Side-chain swaps in an antibody Fv modelled against an ImmA/IrrE family metallo-endopeptidase

Target, an ImmA/IrrE family metallo-endopeptidase from Cyanophyceae (possibly one domain of it): MEWQAQYFASCLLMPKHILEEKRYKYDLTNWKDLYKMKDEFGVTISNLVHRLKSLNWIVHDPNSKQIYLGEAVPSRKKE

Starting Fv: VH: EVQLQQSGTVLARPGASVKMSCEASGYTFTDFDIHWVKQRPGQGLEWIGAIDPSDGDTSYIQKFKGKAKLTAVTSTTSVYMELSSLTNEDSAVYYCTLGLEFQPLGYWGQGTLVTVSA VL: EIVLTQSPVTLSVTPGDSVSLSCRASRDLDKQLHWFQQTSHESPRLLIKYASTLESGIPSRFSGSGSGTDFTLSINSVETEDFGMYFCQQSEDYLVTFGGGTKLEIK

Structure prediction before any mutation:
Amino acid sequence: MEWQAQYFASCLLMPKHILEEKRYKYDLTNWKDLYKMKDEFGVTISNLVHRLKSLNWIVHDPNSKQIYLGEAVPSRKKE
Amino acid sequence: EVQLQQSGTVLARPGASVKMSCEASGYTFTDFDIHWVKQRPGQGLEWIGAIDPSDGDTSYIQKFKGKAKLTAVTSTTSVYMELSSLTNEDSAVYYCTLGLEFQPLGYWGQGTLVTVSA
Amino acid sequence: EIVLTQSPVTLSVTPGDSVSLSCRASRDLDKQLHWFQQTSHESPRLLIKYASTLESGIPSRFSGSGSGTDFTLSINSVETEDFGMYFCQQSEDYLVTFGGGTKLEIK
């Protein structure tokens, strides 16, 4: 119940469609850009990171600051 | 074992500059940011800024822009902080500490005491 | 900049008393709030992470609670080594901030 509510809230606050529309604005391997992105969506940094990982857009080991692009990440092209 | 070894006590005159060091060991140097924190005697902790040692990118709180400068040297796994135009208000202990985004600052150096007096 | 307001500024107690220290945030942190102890002449030590998780090696008399904007550090039966400064730190913003601290001193 608690997990399901958190998942649904994440999907409502950060719809995949909207994330895809804004993808081109951000370098998802750069923390400053992720903090800008979470501010645009009005969510916490933890909310954003978990959302992007669940979509397989990023891969991140919590014991390192390094972020890698995941297999499902959309192209950064505006067009 | 993670360790942050800071350079020794500095005695300085007003108007001078000081450069202090923080040598990291026991982890992959580029995996963590190094943060710097100021503490005046009997006072609280004041965050100065951080450096990403992988690319040298820095962030400072507004108060310390132009006052503090952070640099990193990967070959010696060391971070340096330079404080310029010293005043009595800069007399403090300065800590370096390890940081990861959305995590607590869990590993701290022993601190460097800076005393500014005429 | 996220402002963290700690209260009380000073708390005078006798060993064996139980106490609570407050940290209030200027915006929603979820659980991105951490507690540190600093005894004289030492670097700060992490006590509680993510509002309520006890750091390894920290005595169980320490506990944390809260989320959002209101957070509490509790010490059940204060011991003589507990006297010193306590700080909260937020990790919700890219720029880190600390609370002003609470001094726990012997009455």

The site comprised helical residues (Trp31, Lys32, Tyr35, Lys38, Ile45, Ser46, Asn47 and Val49), the strand residue His60, and loop residues (Val43, Thr44 and Asp61 through Gln66). Target residues carry no prefix, whereas H: and L: mark the antibody's heavy and light chains, each numbered sequentially rather than by an antibody scheme. All structures and outcomes below were predicted by a structural model and, although plausible, have not been verified by experiment.

In the starting complex, CDR-H1 and CDR-H2 met Lys65, and CDR-H2 also reached Lys32. CDR-H3 lay along the Pro62 to Lys65 loop and set H:Phe102 against Trp31, Ile45 and Val49, while CDR-L3 faced the region around Tyr35 and Lys38. Each variant was made from, and compared with, the best design so far, termed the current lead.

Variant 1. The swap H:Phe32→Tyr added a hydroxyl to a CDR-H1 ring that only grazed Asn63 and Lys65. It was predicted to be tolerated without benefit, and the starting design remained the current lead. Tyrosine brushed Asn63 alone, suggesting that the hydroxyl found no useful partner.

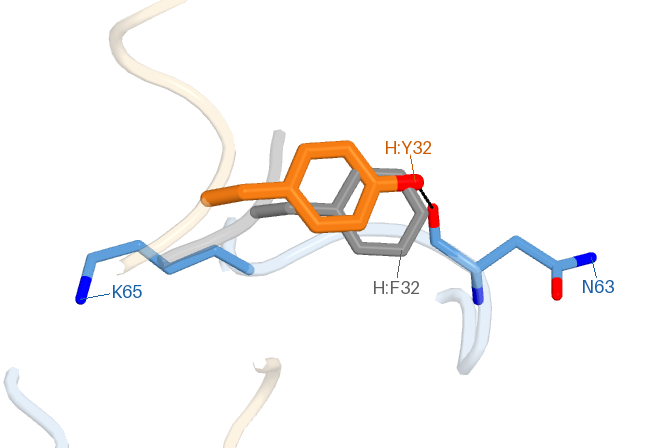
H:Phe32→Tyr, with the old side chain in gray, the new one in orange, and target residues Asn63 and Lys65 in blue. The close-ups each come from a single predicted structure, whose polar contacts are dashed; the discussion ignores those that don't recur across predictions.

Variant 2. In CDR-H2, H:Ser59→Arg replaced a serine that hydrogen-bonded to Lys32. The calculation neither favored nor disfavored the swap, which was not kept. Arginine made no lasting target contact, and the bond from the H:Thr58 backbone to Lys32 also disappeared. These bonds apparently mattered little, perhaps because H:Asp57 still paired with that lysine.

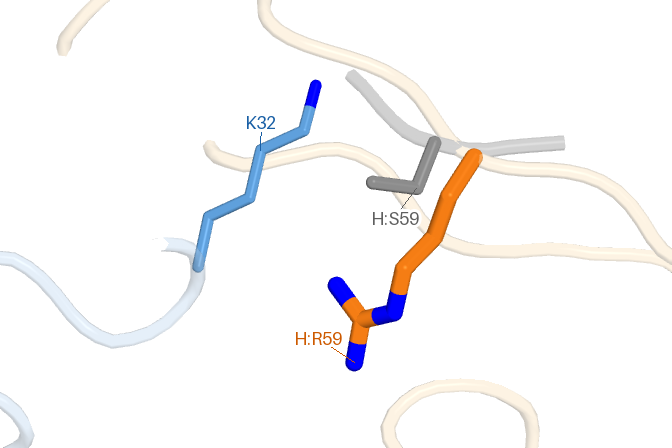
H:Ser59→Arg, shown with target Lys32.

Variant 3. H:Glu101→Phe was combined with L:Asp30→Glu. The CDR-H3 glutamate had hydrogen-bonded to Trp31 and rested against Trp31 and Tyr35, while the CDR-L1 aspartate had skimmed Thr44 and Asn47. The pair was predicted to be neutral and was set aside. Phenylalanine lay against both rings without the hydrogen bond, and L:Glu30 lightly touched Thr44, Ser46 and Asn47. Aromatic packing may have offset the lost bond, although the swaps were not tested separately.

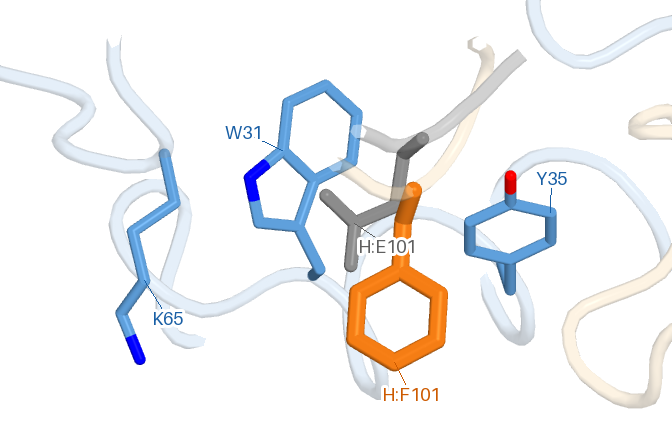
H:Glu101→Phe among target residues Trp31, Tyr35 and Lys65.

Variant 4. H:Asp33→Ser and L:Glu92→Tyr were made together. The CDR-H1 aspartate had formed a salt bridge with Lys65. The CDR-L3 glutamate had held Lys38 by a salt bridge and a backbone hydrogen bond, leaned on Thr44 and hydrogen-bonded to the Ile45 backbone. This variant was strongly disfavored by the calculation and was discarded. The antibody could no longer be placed reliably on the target. Removing carboxylates that faced lysines was a likely cause, but this variant could not apportion the loss.

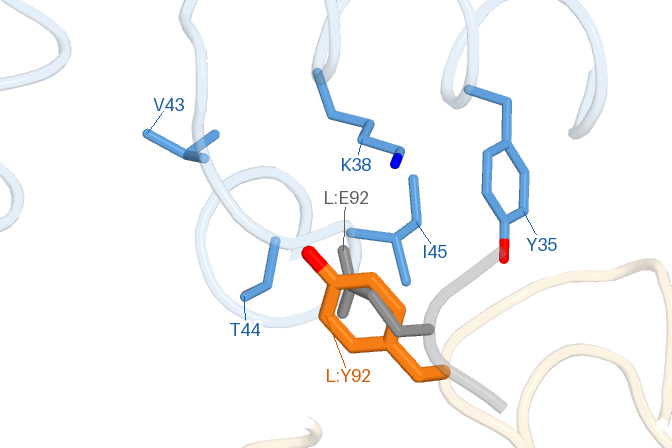
L:Glu92→Tyr with target Tyr35, Lys38, Val43, Thr44 and Ile45.

Variant 5. H:Ser54→Asn altered a CDR-H2 residue that had no persistent contact with the target. Predicted stability was essentially unchanged, so the current lead stood. Asparagine just reached Lys65 and Gln66, probably too loosely to contribute.

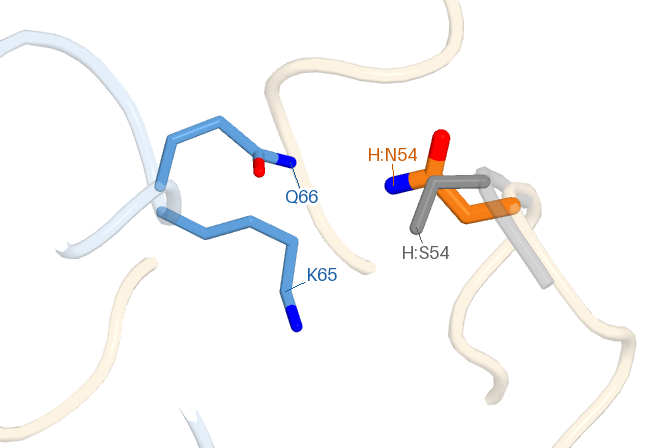
H:Ser54→Asn beside target Lys65 and Gln66.

Variant 6. In CDR-L3, L:Asp93→Leu exchanged an acid in marginal contact with Tyr35 for a hydrophobic residue. The swap was predicted to destabilize the complex and was dropped. No dependable binding geometry emerged, and the faint original contact did not explain the result. The aspartate may have supported the loop's shape or supplied useful negative charge near a lysine-rich surface.

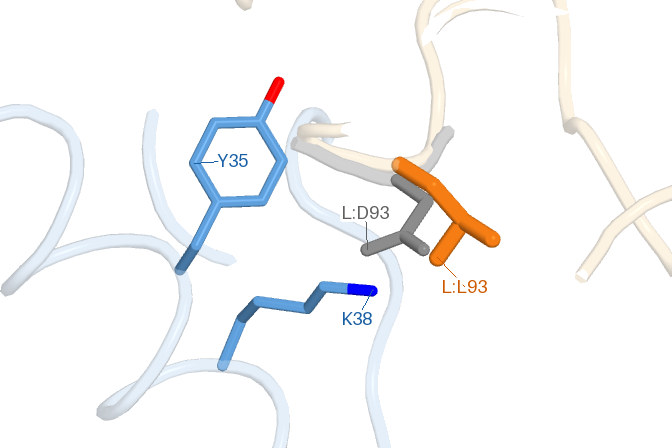
L:Asp93→Leu with target Tyr35 and Lys38.

Variant 7. H:Thr30→Asn changed a CDR-H1 residue at the fringe of Lys65 and Gln66. The calculation showed no preference, and threonine was retained. Asparagine made the same glancing contacts, as might be expected of a small polar residue at the rim of an interface.

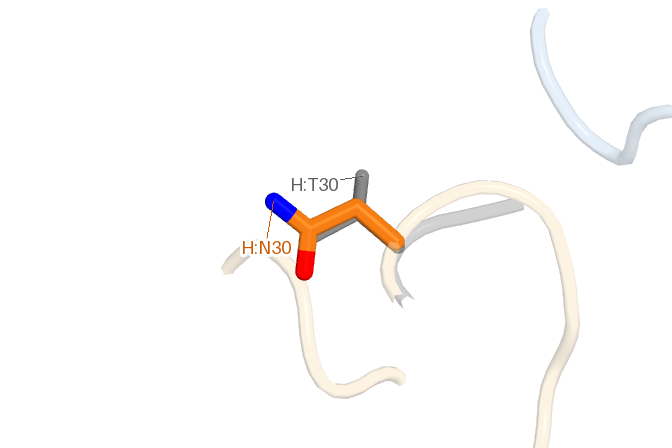
H:Thr30→Asn, with no target residue close enough to be drawn.

Variant 8. H:Asp31→Gln was paired with L:Glu92→Leu. The CDR-H1 aspartate had shared a backbone-to-backbone hydrogen bond with Lys65, and the glutamate had engaged Lys38, Thr44 and Ile45. The combination was predicted to be severely damaging and was not carried forward. Its position on the target was too uncertain to assign contacts. Leucine could not reproduce the glutamate's polar side-chain bonds, a plausible cause, though the pairing left the glutamine's role open.

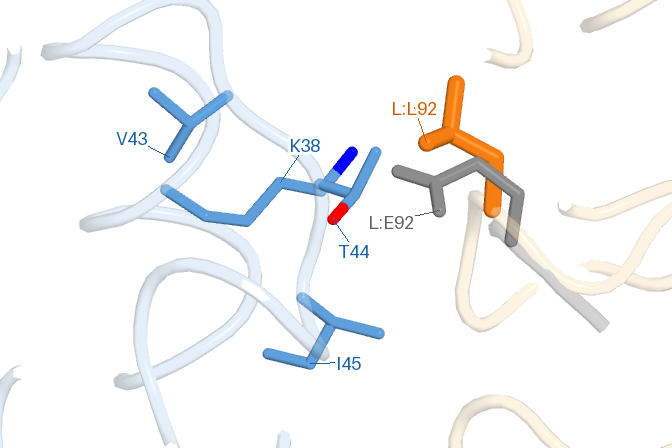
L:Glu92→Leu with target Lys38, Val43, Thr44 and Ile45.

Variant 9. H:Thr58→Pro placed a rigid ring at a CDR-H2 position whose backbone hydrogen-bonded to Lys32. It was predicted to be tolerated but did not displace the current lead. Proline kept only a slight contact with Lys32, which again suggested that this hydrogen bond was dispensable.

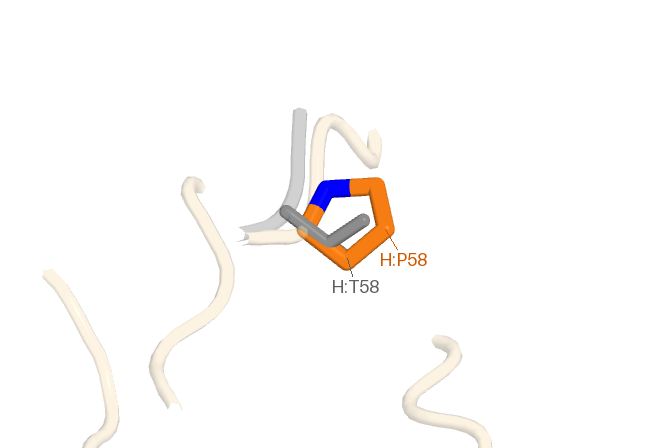
H:Thr58→Pro, with no target residue within drawing range.

Variant 10. H:Thr30→Ile substituted a nonpolar branched residue for the threonine that grazed Lys65 and Gln66. The complex was predicted to be about as stable as before, and the swap was not adopted. The isoleucine backbone hydrogen-bonded to Gln66, but this peripheral bond seemed to add little.

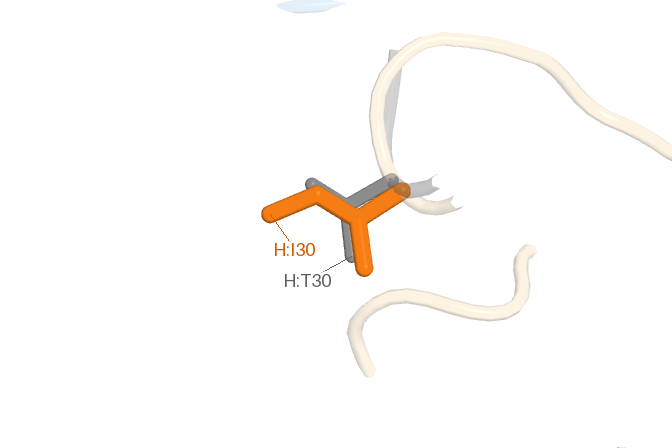
H:Thr30→Ile, with no target residue near enough to appear.

Variant 11. H:Phe32→Tyr was combined with H:Gln103→Met. The phenylalanine had brushed Asn63 and Lys65, and the CDR-H3 glutamine had hydrogen-bonded to the Pro62 backbone. The calculation was indifferent to the pair, and neither swap was kept. Tyrosine retained the light contacts, while methionine merely skimmed Pro62. Elsewhere, H:Phe102 traded Val49 for His60, L:Asp28 settled against Thr44, and L:Gln32 hydrogen-bonded to Ser46. H:Asp31 lost its bond to Lys65, and H:Leu100 its packing against Asn63. Gains and losses appeared to cancel.

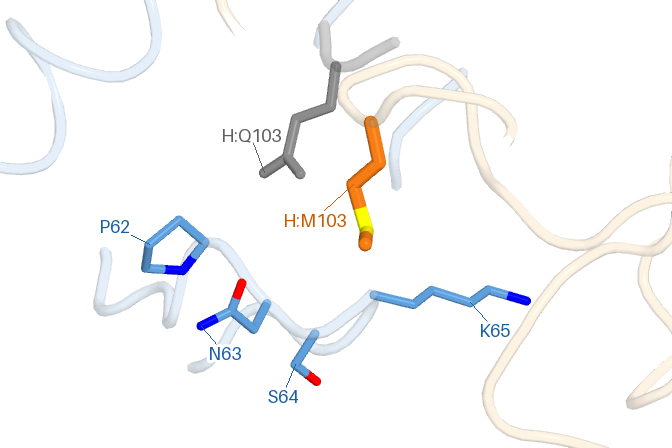
H:Gln103→Met alongside target Pro62, Asn63, Ser64 and Lys65.

Variant 12. H:Asp31→Gly removed the side chain from a residue bonded through its backbone to that of Lys65. The swap was predicted to be tolerated, with no gain, leaving the current lead in place. Glycine made only faint contact with Lys65, implying that neither the carboxylate nor the backbone bond was essential here.

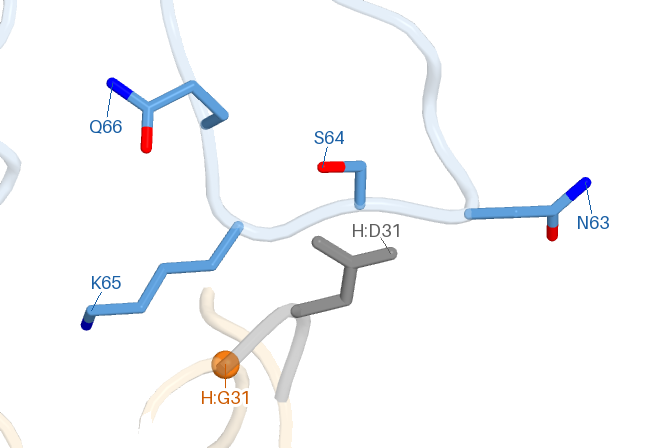
H:Asp31→Gly with target Asn63, Ser64, Lys65 and Gln66.

Variant 13. L:Glu92→Leu was made alone, replacing the glutamate that paired with Lys38, lay against Thr44 and bonded to the Ile45 backbone. It was predicted to destabilize the complex greatly and was rejected. No trustworthy arrangement of the partners was found. This swap was thus enough to account for variant 8, and it pointed to the same position in variant 4. Neither leucine nor tyrosine offered a carboxylate, which was probably needed to satisfy the lysine and the neighboring target backbone together.

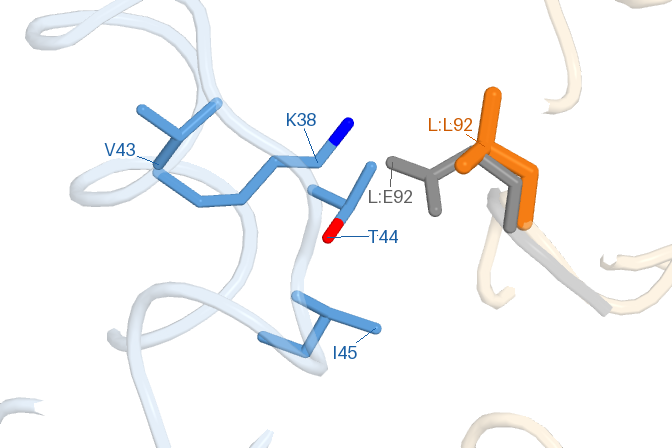
L:Glu92→Leu beside target Lys38, Val43, Thr44 and Ile45.

Variant 14. H:Asp31→Asn was paired with H:Leu100→Gly. The aspartate had made its backbone bond with Lys65, and the CDR-H3 leucine had rested against Asn63, Ser64 and Lys65. The calculation strongly favored this variant, which became the current lead, and both swaps were carried forward. Asparagine preserved the backbone bond and packed against Ser64, whereas glycine had no stable target contact. H:Phe32 now lay against Asn63 and Ser64, H:Phe102 gained Ser46, and H:Glu101 lost its packing with Tyr35. Removing the leucine's bulk may have let the target loop settle against CDR-H1, where a neutral amide could suit its polar residues. Neither swap was tested alone, so the credit belonged to the pair.

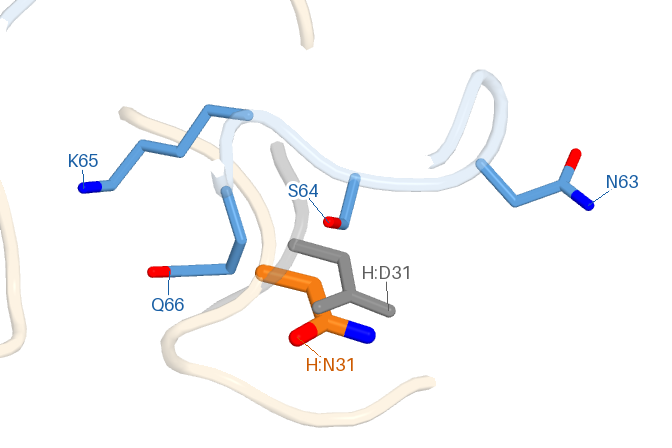
H:Asp31→Asn with target Asn63, Ser64, Lys65 and Gln66.

Variant 15. H:Thr30→Leu replaced a threonine whose backbone, in the new current lead, hydrogen-bonded to Gln66. The predicted effect was negligible, and the swap was not retained. Leucine kept the same bond. Together with the asparagine and isoleucine results, this suggested that the side chain here mattered little.

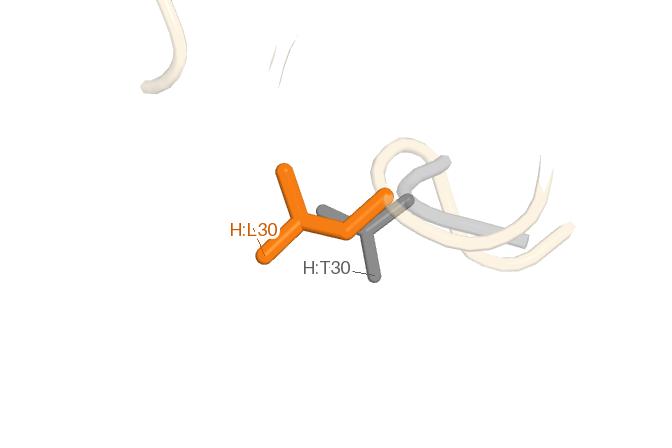
H:Thr30→Leu, with no target residue sufficiently close to be shown.

Variant 16. H:Glu101→Asn put a shorter, neutral side chain in place of the glutamate that now packed only against Trp31. The swap was predicted to be advantageous and was incorporated into the current lead. Asparagine likewise rested on Trp31, so the contacts did not explain the gain. A small amide may have cost less to shield from water than a carboxylate. Charge removal alone might not suffice, however, since phenylalanine had brought no gain in the different setting of variant 3.

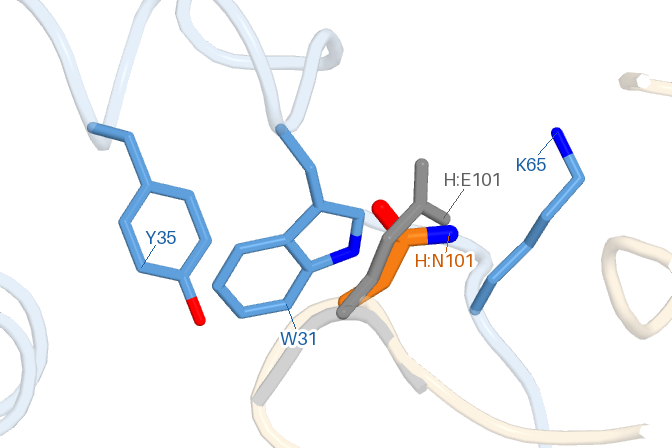
H:Glu101→Asn among target residues Trp31, Tyr35 and Lys65.

Variant 17. H:Ser59→Thr added a methyl group to the serine that hydrogen-bonded to Lys32. Neither residue was favored by the calculation, so serine stayed. Threonine maintained the bond, presumably through its own hydroxyl. Packing of H:Asp33 against Lys65 and of L:Asp28 against Thr44 lapsed without evident cost.

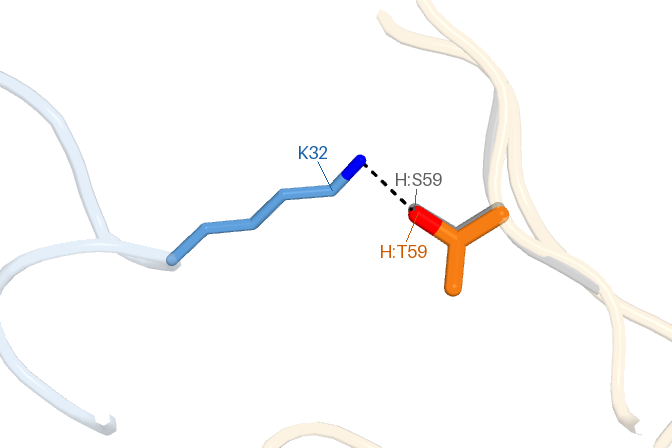
H:Ser59→Thr, shown with target Lys32.

Variant 18. In CDR-L3, L:Tyr94→Gly replaced a tyrosine that lay against Lys32 and Tyr35. The swap was predicted to be highly damaging, and the current lead was kept. Glycine scarcely reached Tyr35, H:Ser59 lost its bond to Lys32, and H:Asp33 no longer packed against Lys65. Because those secondary contacts had been lost harmlessly in variants 2 and 17, the likelier cause was the missing ring, which had covered both the lysine and the target tyrosine.

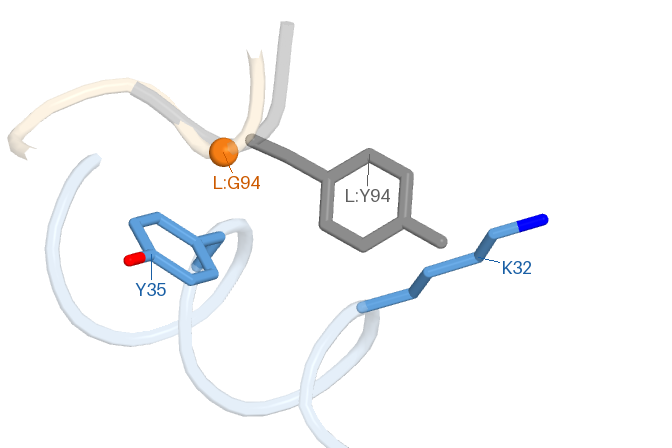
L:Tyr94→Gly with target Lys32 and Tyr35.

The best design overall was variant 16, carrying H:Asp31→Asn, H:Leu100→Gly and H:Glu101→Asn. The calculation strongly favored it over the starting Fv, and its interface was predicted with confidence.

Final Fv: VH: EVQLQQSGTVLARPGASVKMSCEASGYTFTNFDIHWVKQRPGQGLEWIGAIDPSDGDTSYIQKFKGKAKLTAVTSTTSVYMELSSLTNEDSAVYYCTLGGNFQPLGYWGQGTLVTVSA VL: EIVLTQSPVTLSVTPGDSVSLSCRASRDLDKQLHWFQQTSHESPRLLIKYASTLESGIPSRFSGSGSGTDFTLSINSVETEDFGMYFCQQSEDYLVTFGGGTKLEIK

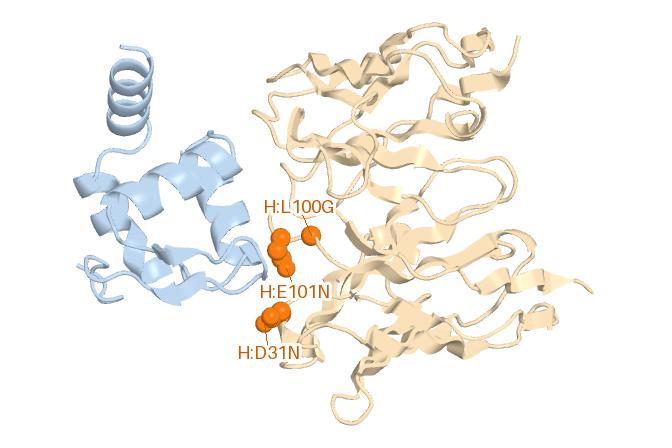
The whole final complex, with the target in pale blue, the antibody in pale orange and the side chains that differ from the start as orange spheres.

Taken together, the predictions favored a binder that met the target's lysines with acids and its hydrophobic helical surface with aromatic rings. The clearest requirements lay in CDR-L3: glutamate at L:92, facing Lys38 and the Ile45 backbone, and a large side chain such as tyrosine at L:94, over Lys32 and Tyr35. Aspartate was also preferred to leucine at L:93, for reasons that remained unclear. In the final model, H:Asp33 and H:Asp52 paired with Lys65, H:Asp57 paired with Lys32, and H:Phe102 covered Trp31, Ile45, Ser46 and Val49. These residues looked worth preserving, although none was tested individually.

The predicted gains came from smaller or uncharged heavy-chain residues: asparagine at H:31 together with glycine at H:100, near the Asn63 to Lys65 loop, and asparagine at H:101 against Trp31. The swaps tried at H:30, H:32, H:54, H:58, H:59, H:103 and L:30 were tolerated without advantage, even when hydrogen bonds came or went. The predictions therefore favored giving the target loop room and compact polar neighbors, while avoiding hydrophobic replacements for the CDR-L3 acids and removal of the L:Tyr94 ring.